# Reading a minibinder's interface with an ACT domain-containing protein

The starting design is a 68-residue minibinder that rests its second and third helices against its target, an ACT domain-containing protein.

Target sequence: MEIVHEVTARLENKPGRLAKICSSLAQEKVDIRAVSVMETDGPSVLRFVTSDLEATKRVLTALGTEYKITEVIAAQLDNRTGALAGALERLAEEHINVDYAYVSTASSQGKAVGILHTTNPKRALQILSESTAAPSAEKGSGRRPLHAR

Starting binder sequence: GKSRPEEIRDAALDFLESYAAENPDASDAELMAEAIKFFDKRYGDSEDYVTDLNVTIQAFFEYLARNQ

Here is the predicted structure of the unmutated complex.
Amino acid sequence: MEIVHEVTARLENKPGRLAKICSSLAQEKVDIRAVSVMETDGPSVLRFVTSDLEATKRVLTALGTEYKITEVIAAQLDNRTGALAGALERLAEEHINVDYAYVSTASSQGKAVGILHTTNPKRALQILSESTAAPSAEKGSGRRPLHAR
Amino acid sequence: GKSRPEEIRDAALDFLESYAAENPDASDAELMAEAIKFFDKRYGDSEDYVTDLNVTIQAFFEYLARNQ
Repeated sequence: MEIVHEVTARLENKPGRLAKICSSLAQEKVDIRAVSVMETDGPSVLRFVTSDLEATKRVLTALGTEYKITEVIAAQLDNRTGALAGALERLAEEHINVDYAYVSTASSQGKAVGILHTTNPKRALQILSESTAAPSAEKGSGRRPLHAR
Repeated sequence: GKSRPEEIRDAALDFLESYAAENPDASDAELMAEAIKFFDKRYGDSEDYVTDLNVTIQAFFEYLARNQ
């Protein structure tokens, strides 16, 4: 898993807008790894992660779509139901706030991608990476495993 | 009878299956763009546009998970 850039844009709630963004990204050979569309009281919020941030910026600018970029954690969910829930539980144990999460499939690799937005992405990544560490961490003079993974 | 979400999902999956069969080199980005265009043409006047659009987006990711 890794820290990546997420693009957030506001879209009018009418046909054509998302299709044009997707078509323009496809023409630039940019894959959409994850996408979420949320209703608000005003324009809808589009959040997405792509394979090429700079090309994504060019597409949105050319279309006149305002956007913001934030850091998020992207986790590949290797065929396990509940892998996202497990990551959320681990962060909750460490008191890391997760503002939102969503799941999409990264088709180029054939795996699901979970997106986690948190106020402390570097610490969240460290915590999640430590929980996947090899189980041999207890090998000192103690003779008992400290971590069983 | 199908519910409206089931109707939209099934239409999106049927479209994606047909489009991919006719376009075997289509990228995932192309498949997504075409699914959204299909949705806009058929359901673009929906009163619950974003809700119905999200059904199509989920169908697209379901399609990818089955066919990758």

Binder helix 2 lies mainly along the target helix bearing Leu18, Ala19, Cys22 and Ser23, while helix 3 reaches across neighbouring strands and loops. All structures and outcomes here are computed, so experiments might show something different. Each design is compared with the baseline, the best design so far.

## 1. Position 40

Binder Asp40 touches target Pro15 and hydrogen-bonds to the backbone of Gly16. Does glutamate in place of Asp40 make a better, worse or equivalent binder?

Prediction: A worse binder. Glutamate still touches target Pro15 but loses the hydrogen bond, probably because its extra carbon carries the carboxylate out of position.

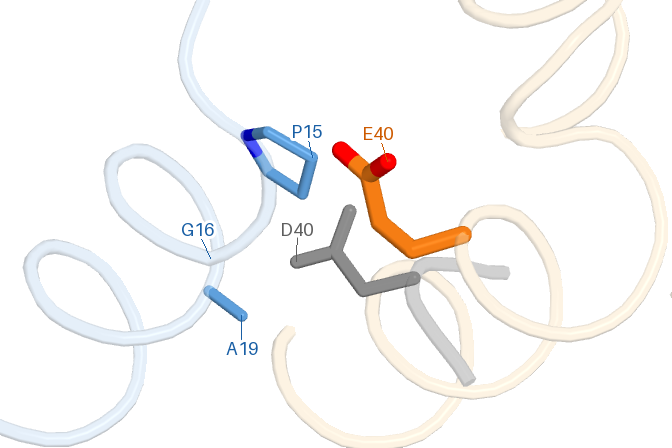
Glutamate (new, orange) in place of Asp40 (old, gray), with target Pro15, Gly16 and Ala19 (blue). In every panel, a dashed line is a polar contact in that particular model; a bond that most other predictions lack is treated as absent in the text.

## 2. Positions 28, 36 and 61

This design has asparagine in place of Asp28, methionine in place of Ile36 and glutamine in place of Phe61. Asp28 has no lasting partner, Ile36 meets target Leu18 and Ala19, and Phe61 covers target Val35, Ser104 and Thr105. Does the modelled complex tighten or loosen?

Prediction: It loosens greatly, and the binder cannot be placed reliably. Losing the aromatic ring may contribute, though no edit is isolated.

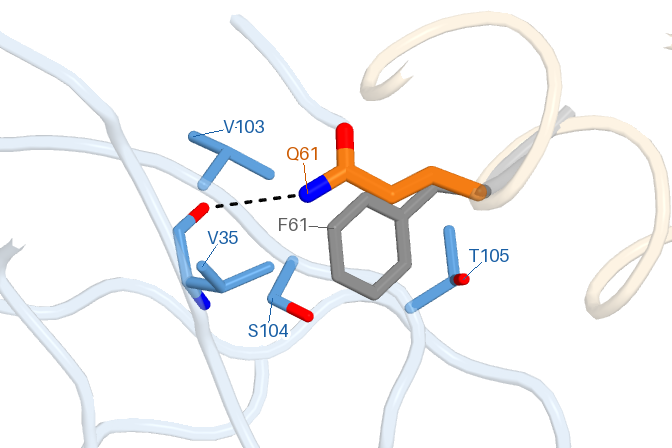
Glutamine in place of Phe61, with target Val35, Ser104 and Thr105.

## 3. Positions 28, 33 and 37

Binder Ala33 nestles against target Cys22 and Ser23, and binder Lys37 hydrogen-bonds to that serine. Does binding rise with alanine in place of Asp28, arginine in place of Ala33 and glutamate in place of Lys37?

Prediction: It doesn't; it falls steeply. No dependable arrangement emerges, perhaps because arginine overfills the space alanine occupied.

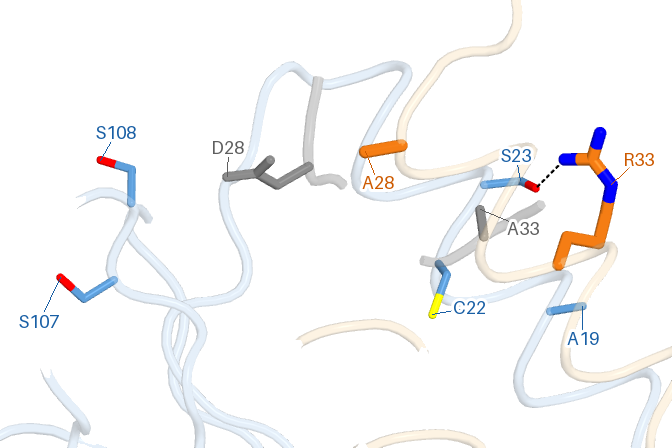
Arginine in place of Ala33 and alanine in place of Asp28, with target Cys22, Ser23 and Ser107.

## 4. Position 61

Binder Phe61 lies against target Val35, Ser104 and Thr105. Is tyrosine in place of Phe61 worth synthesizing for tighter binding?

Prediction: No, it probably binds worse. The ring keeps target Val35 and Thr105 but trades Ser104 for Ala106, suggesting that it shifts to accommodate the hydroxyl.

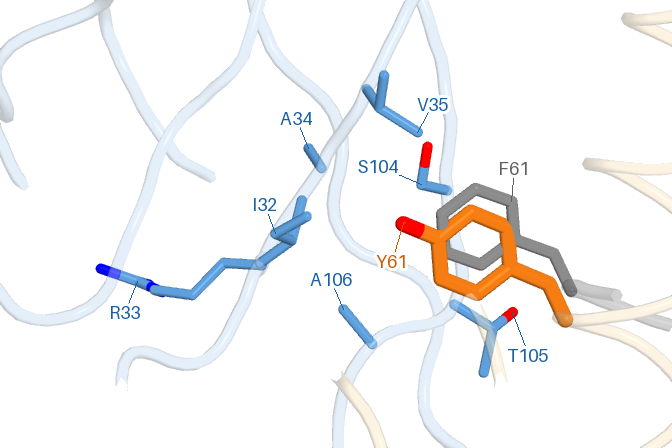
Tyrosine in place of Phe61, with target Val35, Ser104, Thr105 and Ala106.

## 5. Positions 32, 40 and 50

Take phenylalanine in place of Met32, methionine in place of Asp40 and lysine in place of Val50. Met32 touches target Cys22, Ile32 and Val35; Asp40 bonds to target Gly16; Val50 meets target Asn13, Val37 and Glu39. Better, worse or equivalent?

Prediction: A far worse binder. Phe32 keeps the same partners and Lys50 hydrogen-bonds to target Ser44, but Met40 cannot bond as aspartate did, which may explain part of the loss.

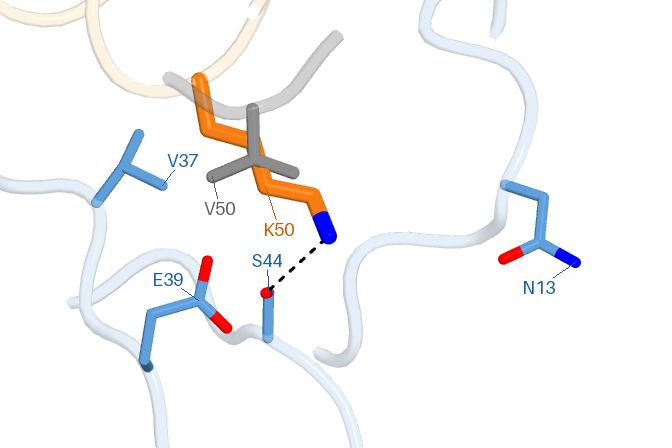
Lysine in place of Val50, with target Asn13, Val37, Glu39 and Ser44.

## 6. Positions 37, 50 and 61

Consider leucine in place of Lys37, tyrosine in place of Val50 and serine in place of Phe61. The old residues' partners include target Ser23, Val37 and Val35, respectively. Does the complex tighten or loosen?

Prediction: It loosens sharply, leaving the binder's placement uncertain. One plausible cause is that serine cannot cover the surface that phenylalanine did.

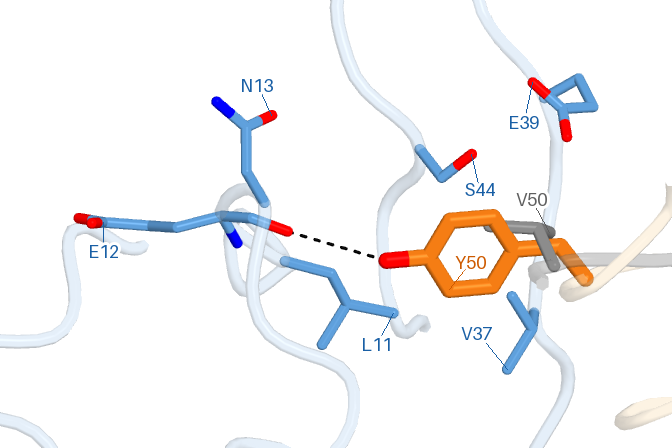
Tyrosine in place of Val50, with target Asn13, Val37 and Glu39.

## 7. Positions 28, 40 and 51

Of binder Asp28, Asp40 and Thr51, only Asp40 consistently engages the target, at Pro15 and Gly16. Does binding rise with leucine in place of Asp28, glutamine in place of Asp40 and tyrosine in place of Thr51?

Prediction: It doesn't; it drops a long way. Without a trustworthy structure, the missing Asp40 is only a suspect.

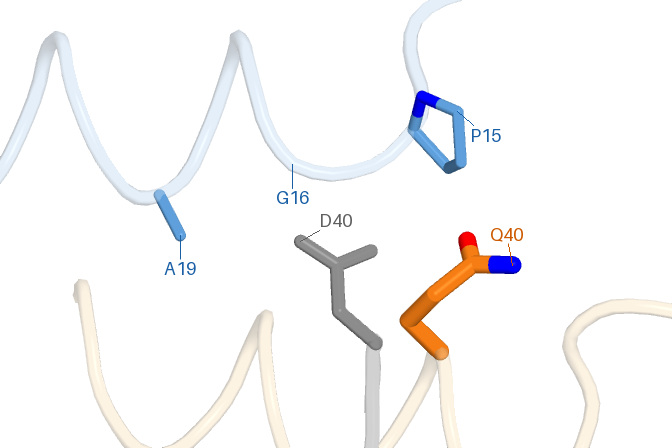
Glutamine in place of Asp40, with target Pro15, Gly16 and Ala19.

## 8. Position 27

Binder Ser27 sits in the loop before helix 2, with no persistent target contact. Is glycine in place of Ser27 worth making for tighter binding?

Prediction: Yes, likely worth it, and this becomes the baseline. The contacts don't explain the gain: glycine adds none, and binder Met32 and Gln68 lose touch with target Cys22 and Ser107, respectively. Glycine may simply suit the loop's backbone shape.

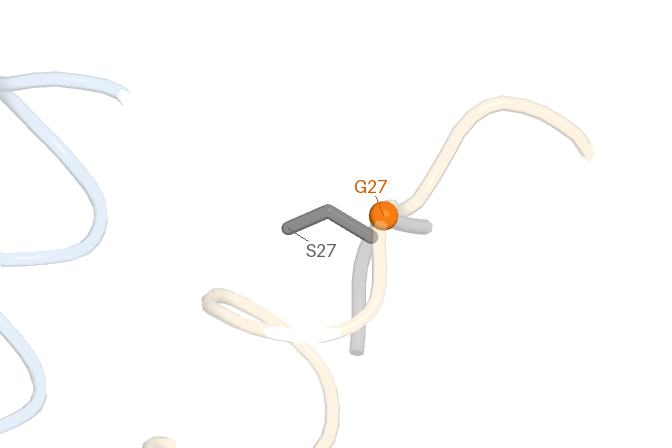
Glycine in place of Ser27, with no target residue near enough to draw.

## 9. Positions 28, 36 and 56

Now try serine in place of Asp28, valine in place of Ile36 and valine in place of Thr56. In this baseline, Asp28 lies near the likewise negative target Asp31, Ile36 touches target Leu18 and Ala19, and Thr56 has no regular partner. Better, worse or equivalent?

Prediction: A better binder, and all three edits carry forward. Ser28 hydrogen-bonds to target Asp31 and the Ile32 backbone, while binder Ala29 gains contact with target Leu25 and Ile32. Val36 keeps the same partners and Val56 gains none. Exchanging repulsion for hydrogen bonding probably helps, though the valines may contribute.

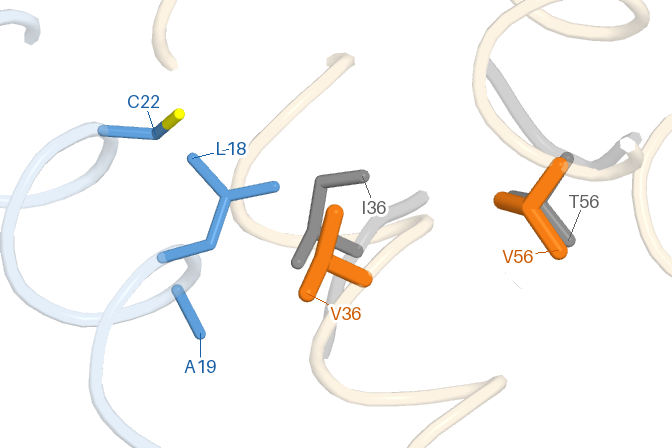
Valines in place of Ile36 and Thr56, with target Leu18, Ala19 and Cys22.

## 10. Positions 28, 65 and 68

Binder Ser28 bonds to target Asp31 and Ile32, while binder Ala65 and Gln68 touch target Thr105 and Ser108, respectively. Do alanine in place of Ser28 and serines in place of Ala65 and Gln68 tighten or loosen the complex?

Prediction: They loosen it greatly. Ala28 and Ser68 disengage, and Ser65 only grazes the target. Lost hydrogen bonds and thinner packing could both matter.

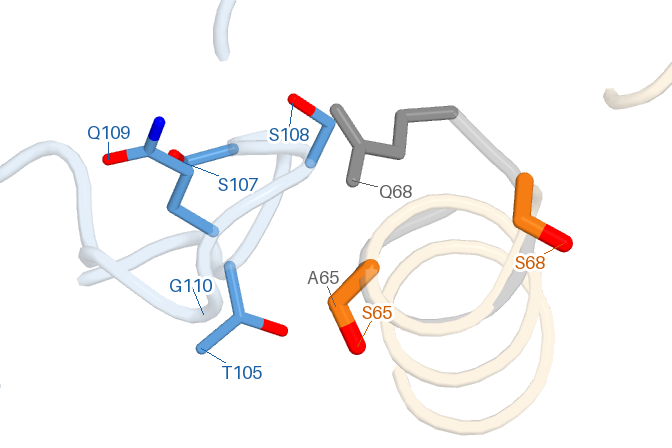
Serines in place of Ala65 and Gln68, with target Thr105, Ser108 and Gly110.

## 11. Position 37

Binder Lys37 hydrogen-bonds to target Ser23. Does serine in place of Lys37 raise binding?

Prediction: It doesn't; binding is about flat, and the baseline stays. Ser37 loses the bond and merely brushes target Ala19, so that bond seems to contribute little.

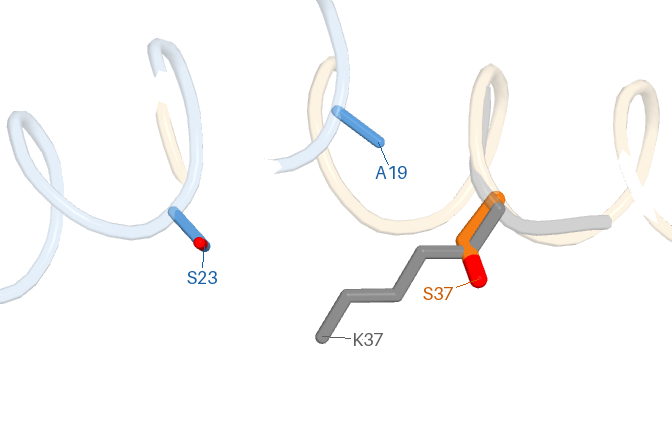
Serine in place of Lys37, with target Ala19 and Ser23.

## 12. Position 37 again

Is arginine in place of Lys37, the partner of target Ser23, worth synthesizing for tighter binding?

Prediction: Probably not; binding looks unchanged, so lysine stays. Arginine preserves both charge and hydrogen bond, at what appears to be a tolerant position.

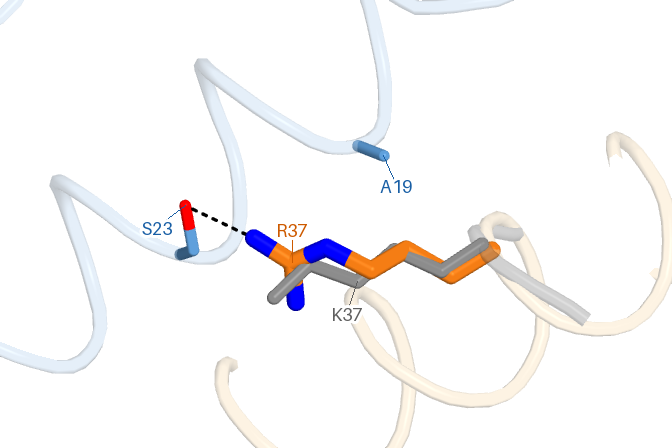
Arginine in place of Lys37, with target Ala19 and Ser23.

## 13. Positions 38, 47 and 64

This design has histidine in place of Phe38, proline in place of Glu47 and arginine in place of Leu64. Leu64 skims target Ser107, and the other two lack stable contacts. Better, worse or equivalent?

Prediction: Roughly equivalent, and the edits are not kept. Arg64 forms a salt bridge with target Asp31 and bonds to the Ile32 backbone. The cost of shedding water, or the accompanying edits, may cancel any benefit.

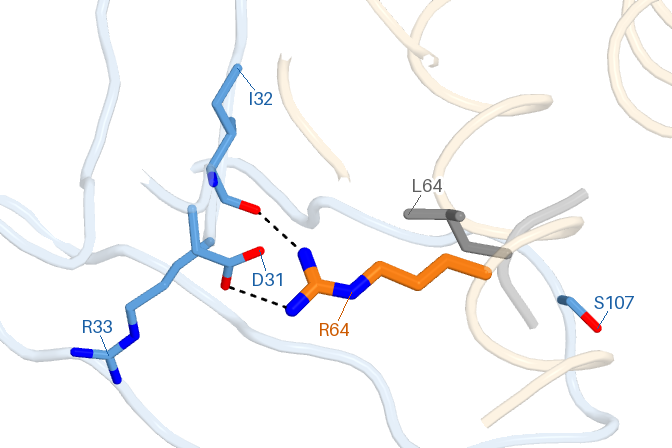
Arginine in place of Leu64, with target Asp31, Ile32 and Ser107.

## 14. Positions 40, 64 and 68

Consider lysine in place of Asp40, serine in place of Leu64 and glutamate in place of Gln68. Asp40 bonds to target Gly16, Leu64 grazes target Ser107, and Gln68 touches target Ser108. Does the complex tighten or loosen?

Prediction: It loosens markedly. Glu68 gains a bond to the backbone of target Ser108, but Ser64 loses contact and Lys40 gives up the Gly16 bond. Replacing Asp40 is again a likely contributor.

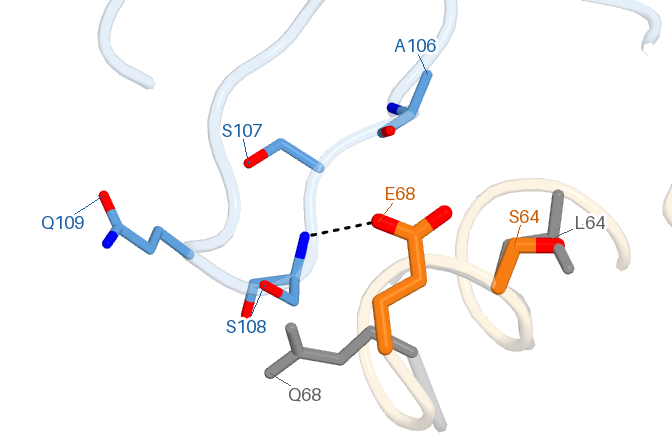
Glutamate in place of Gln68 and serine in place of Leu64, with target Ser107 and Ser108.

## 15. Positions 30, 53 and 64

Binder Leu53 rests on target Leu18, while binder Glu30 and Leu64 lightly touch target Ala26 and Ser107, respectively. Does binding rise with aspartates in place of Glu30 and Leu53 and arginine in place of Leu64?

Prediction: It doesn't; it falls sharply. Arg64 again pairs with target Asp31, but binder Ser28 loses its bond to target Ile32. Asp53 presses a charge against nonpolar target Leu18, which is probably costly.

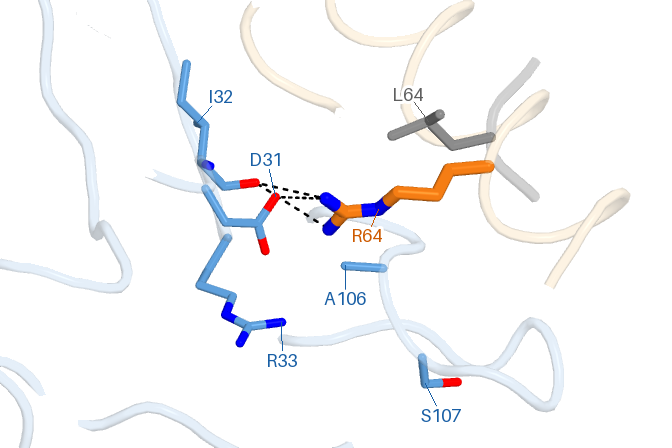
Arginine in place of Leu64, with target Asp31, Ile32 and Arg33.

## 16. Positions 33, 36 and 49

Take leucine in place of Ala33, isoleucine in place of Val36 and methionine in place of Tyr49. Ala33 meets target Cys22 and Ser23, Val36 meets target Leu18 and Ala19, and Tyr49 lies along target Asn13 to Pro15. Is this worth making for tighter binding?

Prediction: No, it probably binds far worse, and no reliable complex emerges. Since the starting design accommodates Ile36, crowding by Leu33 or loss of the tyrosine ring seems the likelier cause.

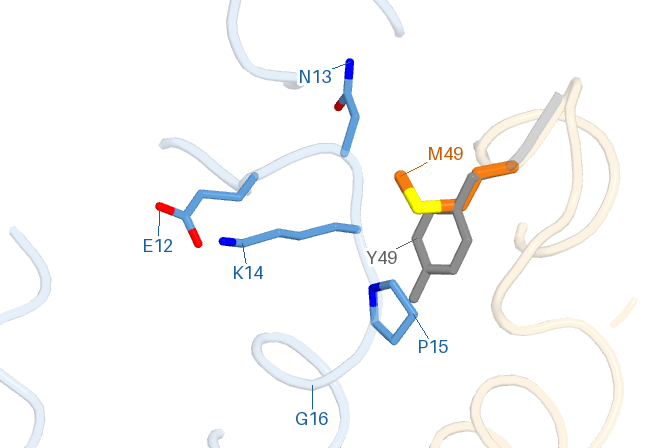
Methionine in place of Tyr49, overlaid on the baseline's pose, with target Asn13, Lys14 and Pro15.

## What this target wants

The best predicted binder is design 9, with glycine in place of Ser27, serine in place of Asp28, and valines in place of Ile36 and Thr56.

Final sequence: GKSRPEEIRDAALDFLESYAAENPDAGSAELMAEAVKFFDKRYGDSEDYVTDLNVVIQAFFEYLARNQ

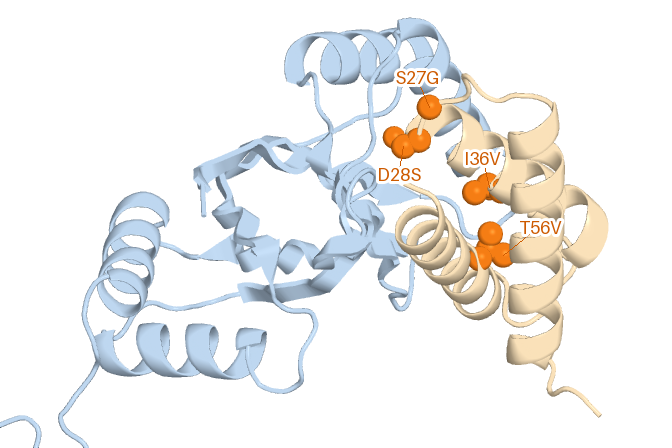
The final complex, with the target pale blue, the binder pale orange and the changed side chains as orange spheres.

The predictions favor a nonpolar centre, with binder Met32, Val36, Leu53, Ile57 and Phe61 covering target Leu18, Ala19, Cys22 and Val35. Single edits support phenylalanine over tyrosine at binder position 61, aspartate over glutamate at 40, and glycine over serine at 27. Combined edits suggest, less firmly, a small neutral hydrogen-bonding residue at 28, a small side chain at 33 and an aromatic ring at 49. Position 37 accepts lysine, arginine or serine.

The predictions argue against disturbing binder Asp40 or Phe61 and, more tentatively, against bulk at 33, an acid beside target Asp31 or a charge against target Leu18.